# Mutating a helical minibinder against a Pseudomonas DUF3077 protein

The surface to be covered on this target, a DUF3077 domain-containing protein from Pseudomonas, is made mostly of helices, with one short loop. It mixes nonpolar leucine, valine and methionine side chains with polar and charged ones.

Target sequence: MNRLPSTETAAVPFTDGLFSVCPGADVSDALEHASNILGCMHELTITVSESERPGVEVFAIQYLNEMAKALVDSAVQGMLARGRGR

The binder has 69 residues and is built around two helices.

Starting binder: SKEELVEKARKLIEEVNEKGKESKKVFKDADGQEAVVEAIASEKSKSSNLASTLEEIIGLLKALIAALN

Predicted starting complex, target first:
């Protein structure tokens, strides 16, 4: 049976190194979480456009974006490492 | 191709991240009520572009997930 091992995330620090994506998670799961986080950011963006006093929403969007970027970067690094491994 | 979807999504996420850092800095540096009001107006005018970009990234990630499974 030619079932390849699942591709796993790489460690990727973010938010000034205070957080990191843990290595060894499933890449497909990491990308699903990134997609969900981006959906939250989309809703917050609408809230900002409609709010008279947006403030915390802007900071929240930035934190969520750092998480989403790190998850995508971690998945990409995992996919690249898998392509080099045999 | 998976590689093309990945690179397009990464590029867009990077742009959102850089724009987010700029917006956060503007709000952090805003001093006084008038500066906050100006920052709010600026963020509102950018919000439709950001929302559209986020939808595009989500679509790319969903396509990539489907290709992996």
């Amino acid at each position: 049976m030619n079932r390849l091992p699942s591709t796993e995330t790489a460690a990727v620090p973010f938010t000034d190194g205070l957080f990191s994506v843990c290595p060894g998670a499933d890449v497909s799961d990491a990308l699903e979480h990134a997609s969900n986080i981006l959906g939250c950011m989309h809703e917050l963006t609408i809230t900002v456009s409609e709010s008279e006093r947006p403030g915390v929403e802007v900071f929240a969007i930035q934190y969520l974006n750092e998480m989403a970027k790190a998850l995508v970067d971690s998945a990409v690094q995992g996919m690249l490492a898998r392509g080099r491994g045999r | 191709s998976k590689e093309e979807l990945v690179e397009k999504a990464r590029k867009l996420i990077e742009e959102v991240n850089e724009k987010g850092k700029e917006s956060k800095k503007v709000f952090k540096d805003a001093d006084g009520q008038e500066a906050v009001v100006e920052a709010i107006a600026s963020e509102k005018s950018k919000s439709s572009n950001l929302a559209s970009t986020l939808e595009e990234i989500i679509g790319l990630l969903k396509a990539l997930i489907a290709a992996l499974n």

All structures and binding effects described here are computed, and none has been measured. Each trial mutates the parent sequence, meaning the best binder so far. The first parent has no reliably modelled position on the target, so its contacts are unknown.

Trial 1. I13V/F27Q/L61A ranks lower than the parent sequence and is discarded. The binder's first helix loses a methyl group at position 13 and an aromatic ring at 27, while its second loses most of Leu61. All three mutations remove nonpolar surface, a possible cause, although neither sequence docks clearly enough to show lost contacts.

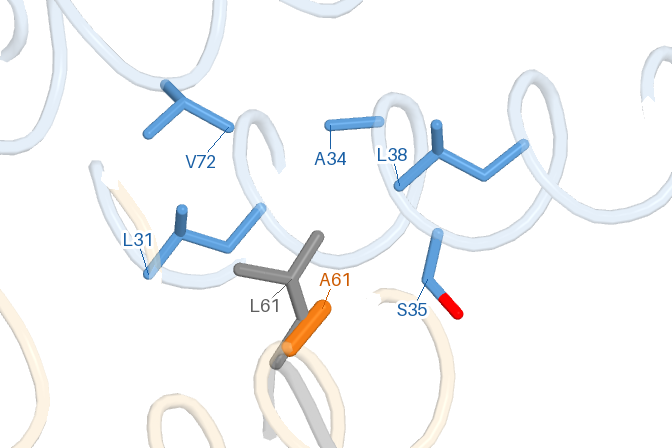
L61A is shown with target Leu31, Ala34, Ser35, Leu38 and Val72, with the old side chain in gray, the new one in orange and the target's residues in blue. Dashes in these pictures mark polar contacts in a single prediction; the description keeps to bonds found in a majority of the models.

Trial 2. E14Q/I40L/L54E leaves predicted binding about the same, and the parent stays. Gln14 removes a charge from the first helix, Leu40 moves a branch point in the second, and Glu54 replaces a hydrocarbon side chain with an acid. That last change is chemically drastic, but with the binding geometry unresolved, its apparent tolerance says little.

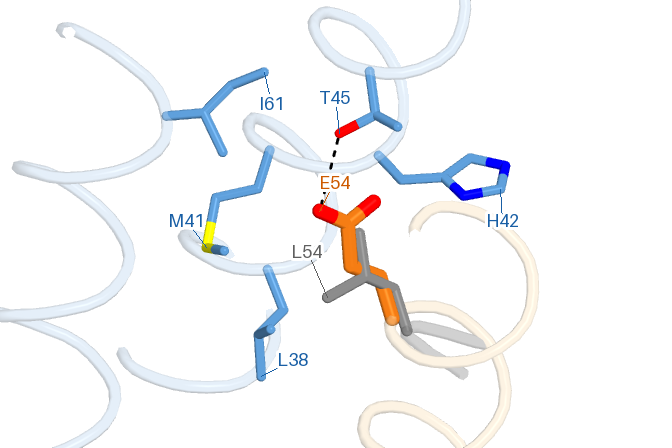
L54E is shown with target Leu38, Met41, His42 and Thr45.

Trial 3. S23E/L61S is predicted to weaken binding and is dropped. The binder gains a negative charge in its first helix and trades Leu61 for a small hydroxyl side chain. No dependable contacts are available, but position 61 has now lost bulk in both lower-ranking variants.

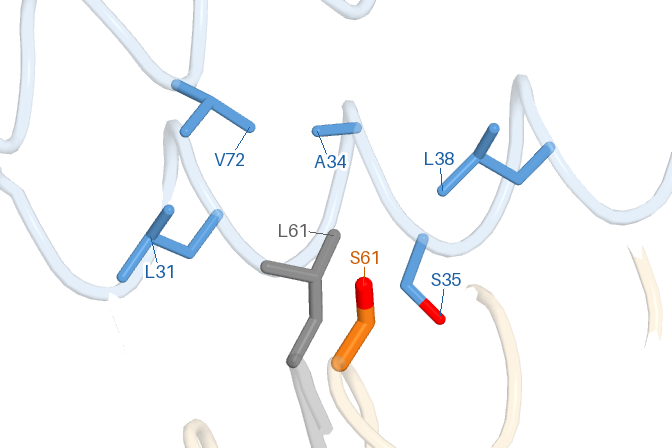
L61S is shown with target Leu31, Ala34, Ser35, Leu38 and Val72.

Trial 4. F27I/L50M/L68E is computed to be roughly neutral and is not kept. Binder positions 27 and 50 stay hydrophobic while changing shape, and Glu68 puts a charge near the end of the second helix. The complex remains uncertain, so small effects cannot be told apart from opposing ones that cancel.

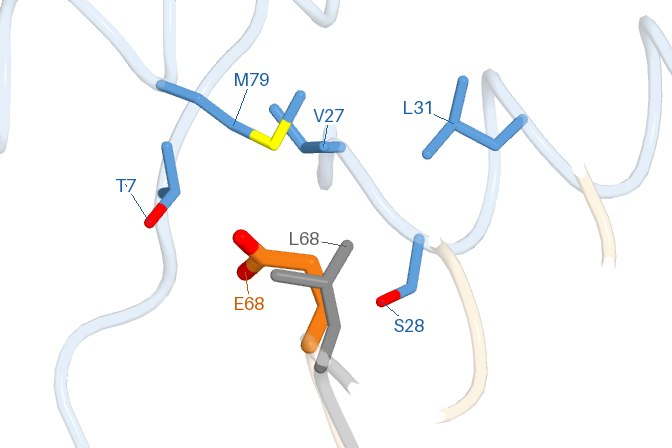
L68E is shown with target Val27, Ser28, Leu31 and Met79.

Trial 5. With N17M/S23N/L61Y, the binder ranks lower, so the parent is retained. The first helix loses an amide at position 17 and gains one at 23. Tyr61 is larger than leucine, which suggests that bulk alone is not what this position needs, though the model offers no firm contacts to check.

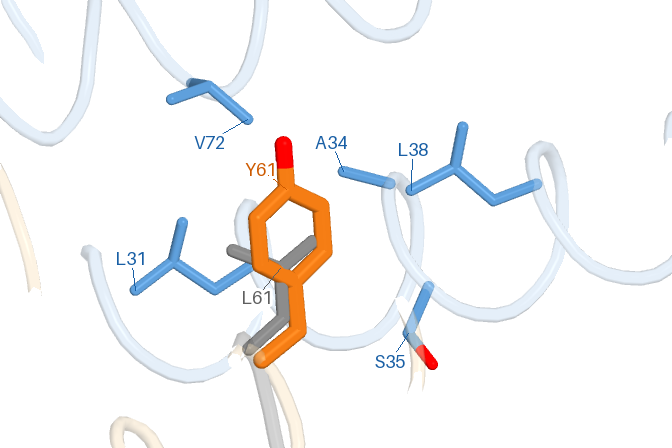
L61Y is shown with target Leu31, Ala34, Ser35, Leu38 and Val72.

Trial 6. S23D/L54I/L61K is computed to be unfavorable and is set aside. Asp23 and the beta-branched Ile54 both suit a helix less well than leucine does, and Lys61 places a charge where the binder had only hydrocarbon. Without a trustworthy complex, the loss cannot be assigned to any of them.

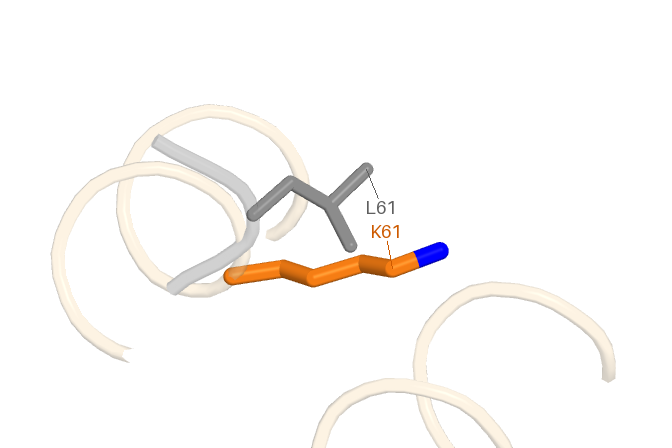
L61K is shown with the old binder laid onto the new pose, with no target residue near enough to be drawn.

Trial 7. I40A/L61K is also predicted to weaken binding, and the parent stands. Lys61 returns with a different partner, an alanine that shortens position 40 in the same binder helix. The shared lysine is a reasonable suspect, since its charge is costly to bury, but the model does not establish its surroundings.

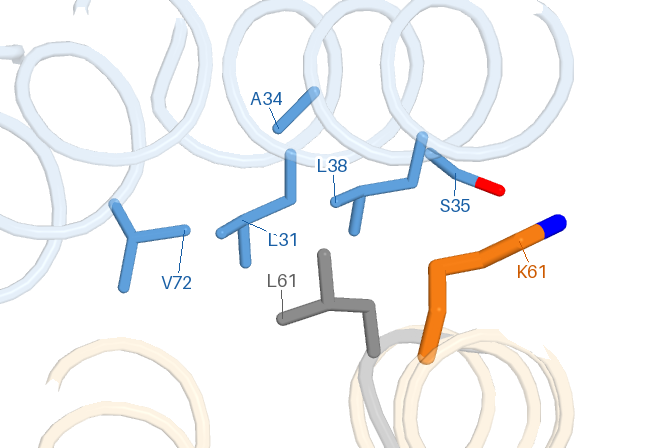
L61K is shown with target Leu31, Ala34, Ser35, Leu38 and Val72.

Trial 8. F27R/E43L/S47A ranks lower and goes no further. The binder's Phe27 becomes a charged arginine, while the second helix loses an acid at position 43 and a hydroxyl at 47. Position 27 has now been polar in two lower-ranking variants, which may reflect a need for hydrophobic character. No reliable contacts support or refute this.

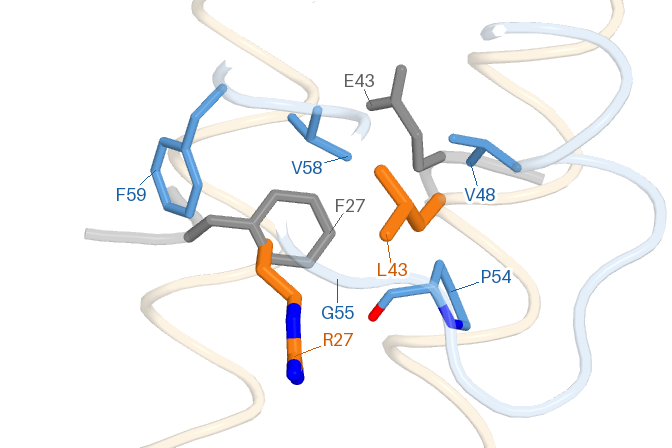
F27R and E43L are shown with target Val48, Pro54, Gly55, Val58 and Phe59.

Trial 9. F27V/A51L ranks about level with the parent, which is kept. One nonpolar side chain shrinks in the binder's first helix and another grows in its second. Placement is still unresolved, but this result and trial 4 suggest that position 27 can do without an aromatic ring.

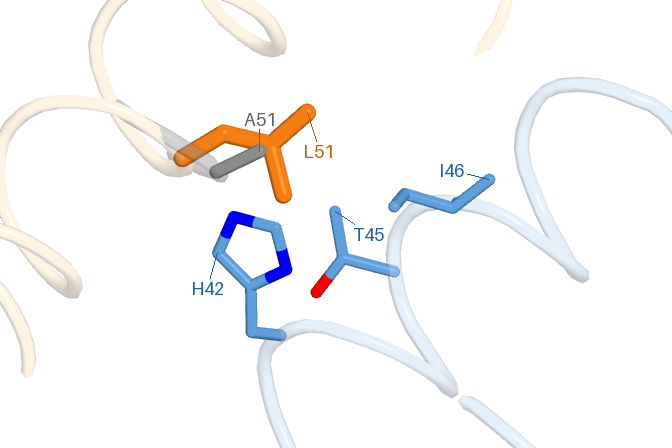
A51L is shown with target His42, Thr45 and Ile46.

Trial 10. The pair L54I/L61F is computed to be unfavorable and is rejected. Both positions in the binder's second helix remain hydrophobic, so shape or helix preference may matter more than polarity here. Small, charged and aromatic replacements for Leu61 have all accompanied losses. This suggests that leucine fits best, although it is never mutated alone and these models give no firm contacts.

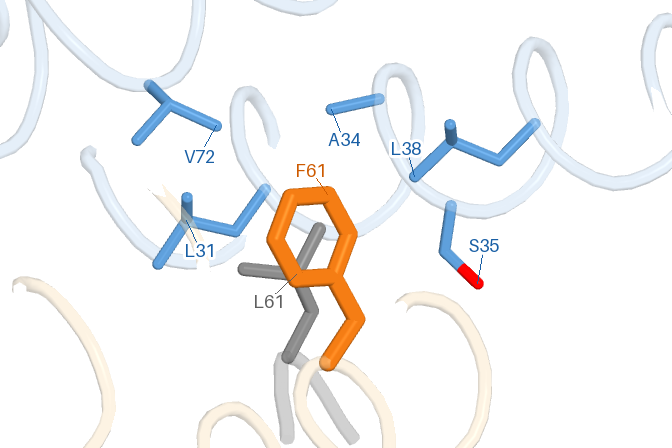
L61F is shown with target Leu31, Ala34, Ser35, Leu38 and Val72.

Trial 11. G20N/K44L is predicted to weaken binding, leaving the parent in place. Asn20 adds a side chain where the binder's first helix had none, and Leu44 removes a charged hydrogen-bond donor from the second. Crowding or a lost polar interaction could be responsible, but the uncertain docking cannot distinguish them.

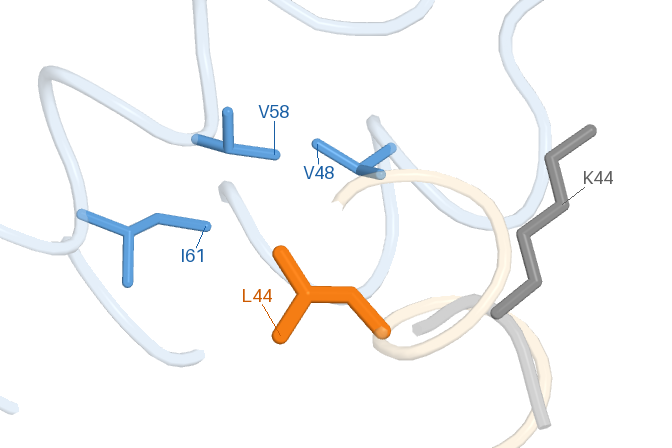
K44L is shown with target Val48, Val58 and Ile61, with the old binder laid onto the new pose.

Trial 12. E14A/N17K ranks lower and is not carried forward. These mutations lie about a turn apart in the binder's first helix and make that patch more positive. Both replacements of Asn17 have now appeared in lower-ranking variants, so its short amide may be useful, though no contacts confirm this.

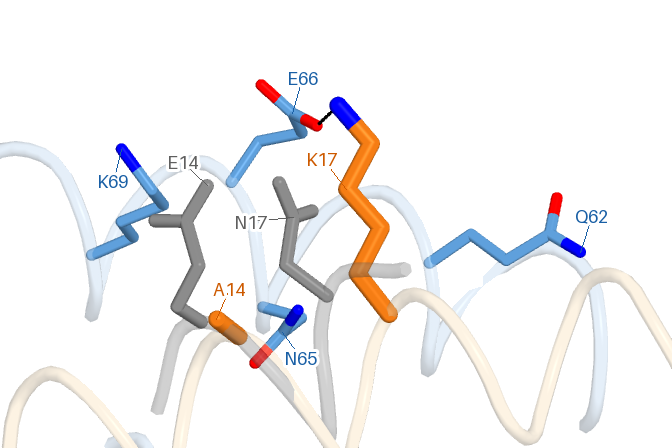
N17K and E14A are shown with target Gln62, Asn65, Glu66 and Lys69.

Trial 13. For I58K/L64H, the computed effect is unfavorable, and the parent continues. Two hydrophobic residues in the binder's second helix give way to a charged amine and a polar ring. Either could disrupt packing within the binder or against the target, and the model is too uncertain to say which.

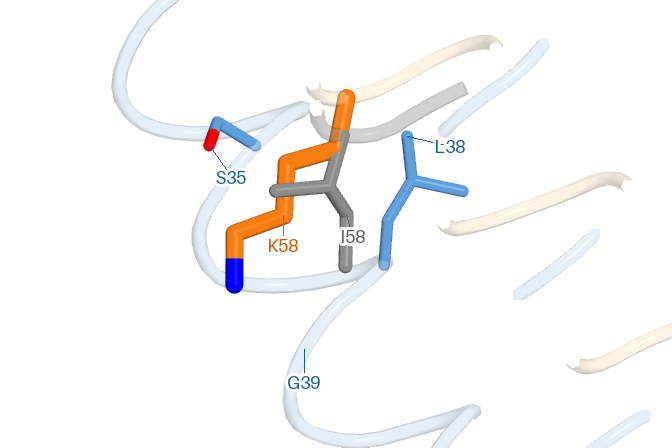
I58K is shown with target Ser35, Leu38 and Gly39.

Trial 14. V6S/R10M is predicted to weaken binding and is abandoned. Early in the binder's first helix, position 6 becomes small and polar while position 10 loses its positive charge. This could sacrifice both nonpolar packing and an ion pair, but neither complex is defined well enough to show it.

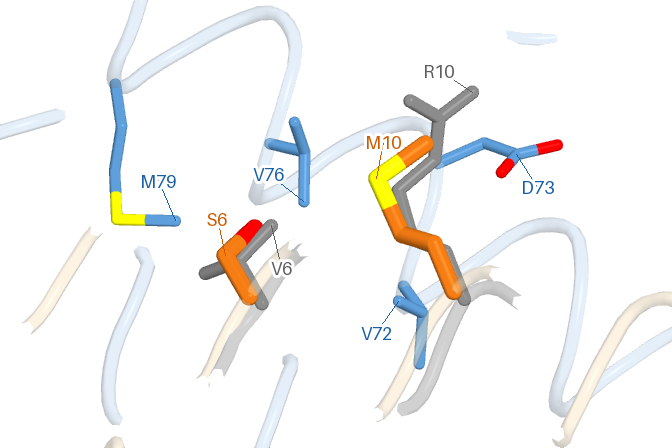
R10M and V6S are shown with target Val72, Asp73, Val76 and Met79.

Trial 15. V6I/N49E ranks far higher and becomes the parent sequence. The binder now has a well-defined place on the target, with Ile6 of its first helix resting against target Val76. Glu49, in the second helix, makes no persistent target contact. Isoleucine's extra carbon may improve the nonpolar fit, consistent with the loss when serine occupied this position. Glutamate is also a better helix former than asparagine and may help indirectly. Because the mutations arrive together, neither can take sole credit.

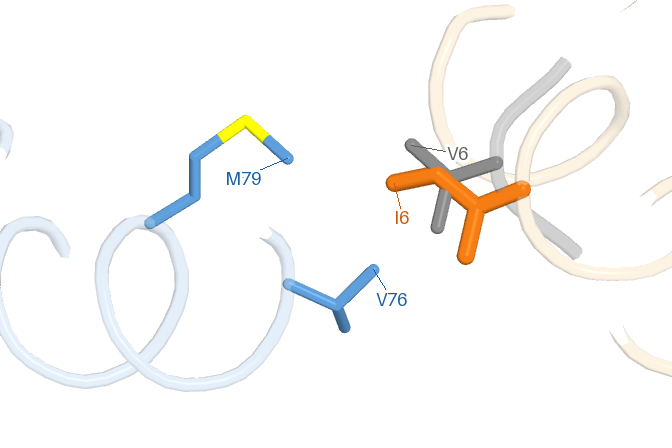
V6I is shown with target Val76 and Met79.

Trial 16. F27L/E43A/L50I is predicted to strengthen binding, and all three mutations are kept. The binder's Phe27 lay against target Gly55, Val58 and Phe59, whereas Leu27 meets only Val58. Glu43 also leaned on target Val58, while Ala43 just grazes target Val48. Ile50 preserves the contact that Leu50 made with target Thr45.

The gains appear at unmutated binder residues. Ser47 now hydrogen bonds to the backbone of target Thr45 and lies against target Val48, and Ala51 reaches Thr45 too. Smaller side chains at 27 and 43 may let the second helix settle closer, and removing an acid from beside a valine may help. The individual contributions remain unseparated.

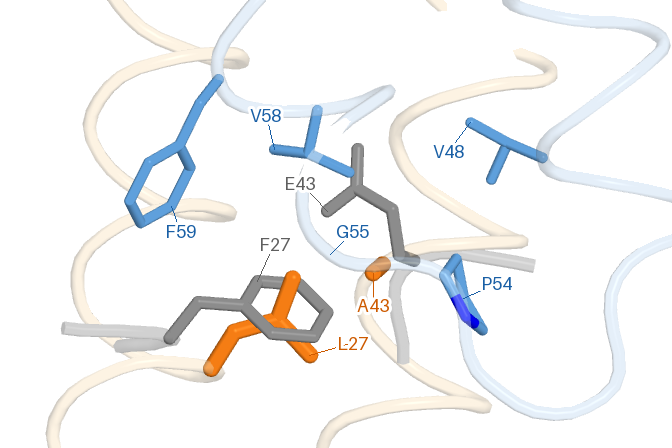
F27L and E43A are shown with target Val48, Pro54, Gly55, Val58 and Phe59.

The best design carries V6I/F27L/E43A/N49E/L50I. It ranks far higher than the starting binder, and its interface is modelled with confidence.

Final binder: SKEELIEKARKLIEEVNEKGKESKKVLKDADGQEAVVEAIASAKSKSSEIASTLEEIIGLLKALIAALN

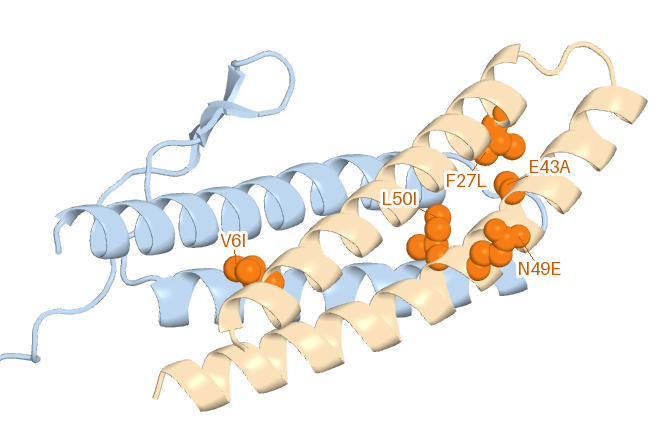
The whole final complex is shown with the target in pale blue, the binder in pale orange and the side chains that differ from the start as orange spheres.

The predictions favor a hydrophobic stripe along the binder's second helix. Ile50 and Ala51 cover target Thr45, and Leu54, Ile57 and Ile58 gather around target Leu38. Binder Leu61 sits against target Ala34, Ser35 and Val72, while Leu64 and Ile65 cover target Leu31. On the first helix, medium-sized aliphatic residues are favored: Ile6 against target Val72 and Val76, Ile13 against Lys69 and Val72, and Leu27 against Val58.

Polar partners complete the modelled interface. Binder Arg10 forms a salt bridge with target Asp73, Asn17 hydrogen bonds to target Gln62, and Glu55 to target His42. Binder Lys44 and Ser47 bond to the target backbone at Ser51 and Thr45, respectively. These contacts offer plausible reasons for several earlier losses.

The predictions argue most consistently against replacing the binder's Leu61. They also discourage polar residues at 6, 27, 58 and 64, and removal of the polar groups at 10, 17, 44 and 47. Each caution rests on combined mutations, and Leu54 and Leu68 accepted glutamate with little predicted change while the docking was still uncertain. Overall, the predictions favor closely fitted aliphatic side chains on the target's nonpolar patches, with hydrogen bonds and a salt bridge around them.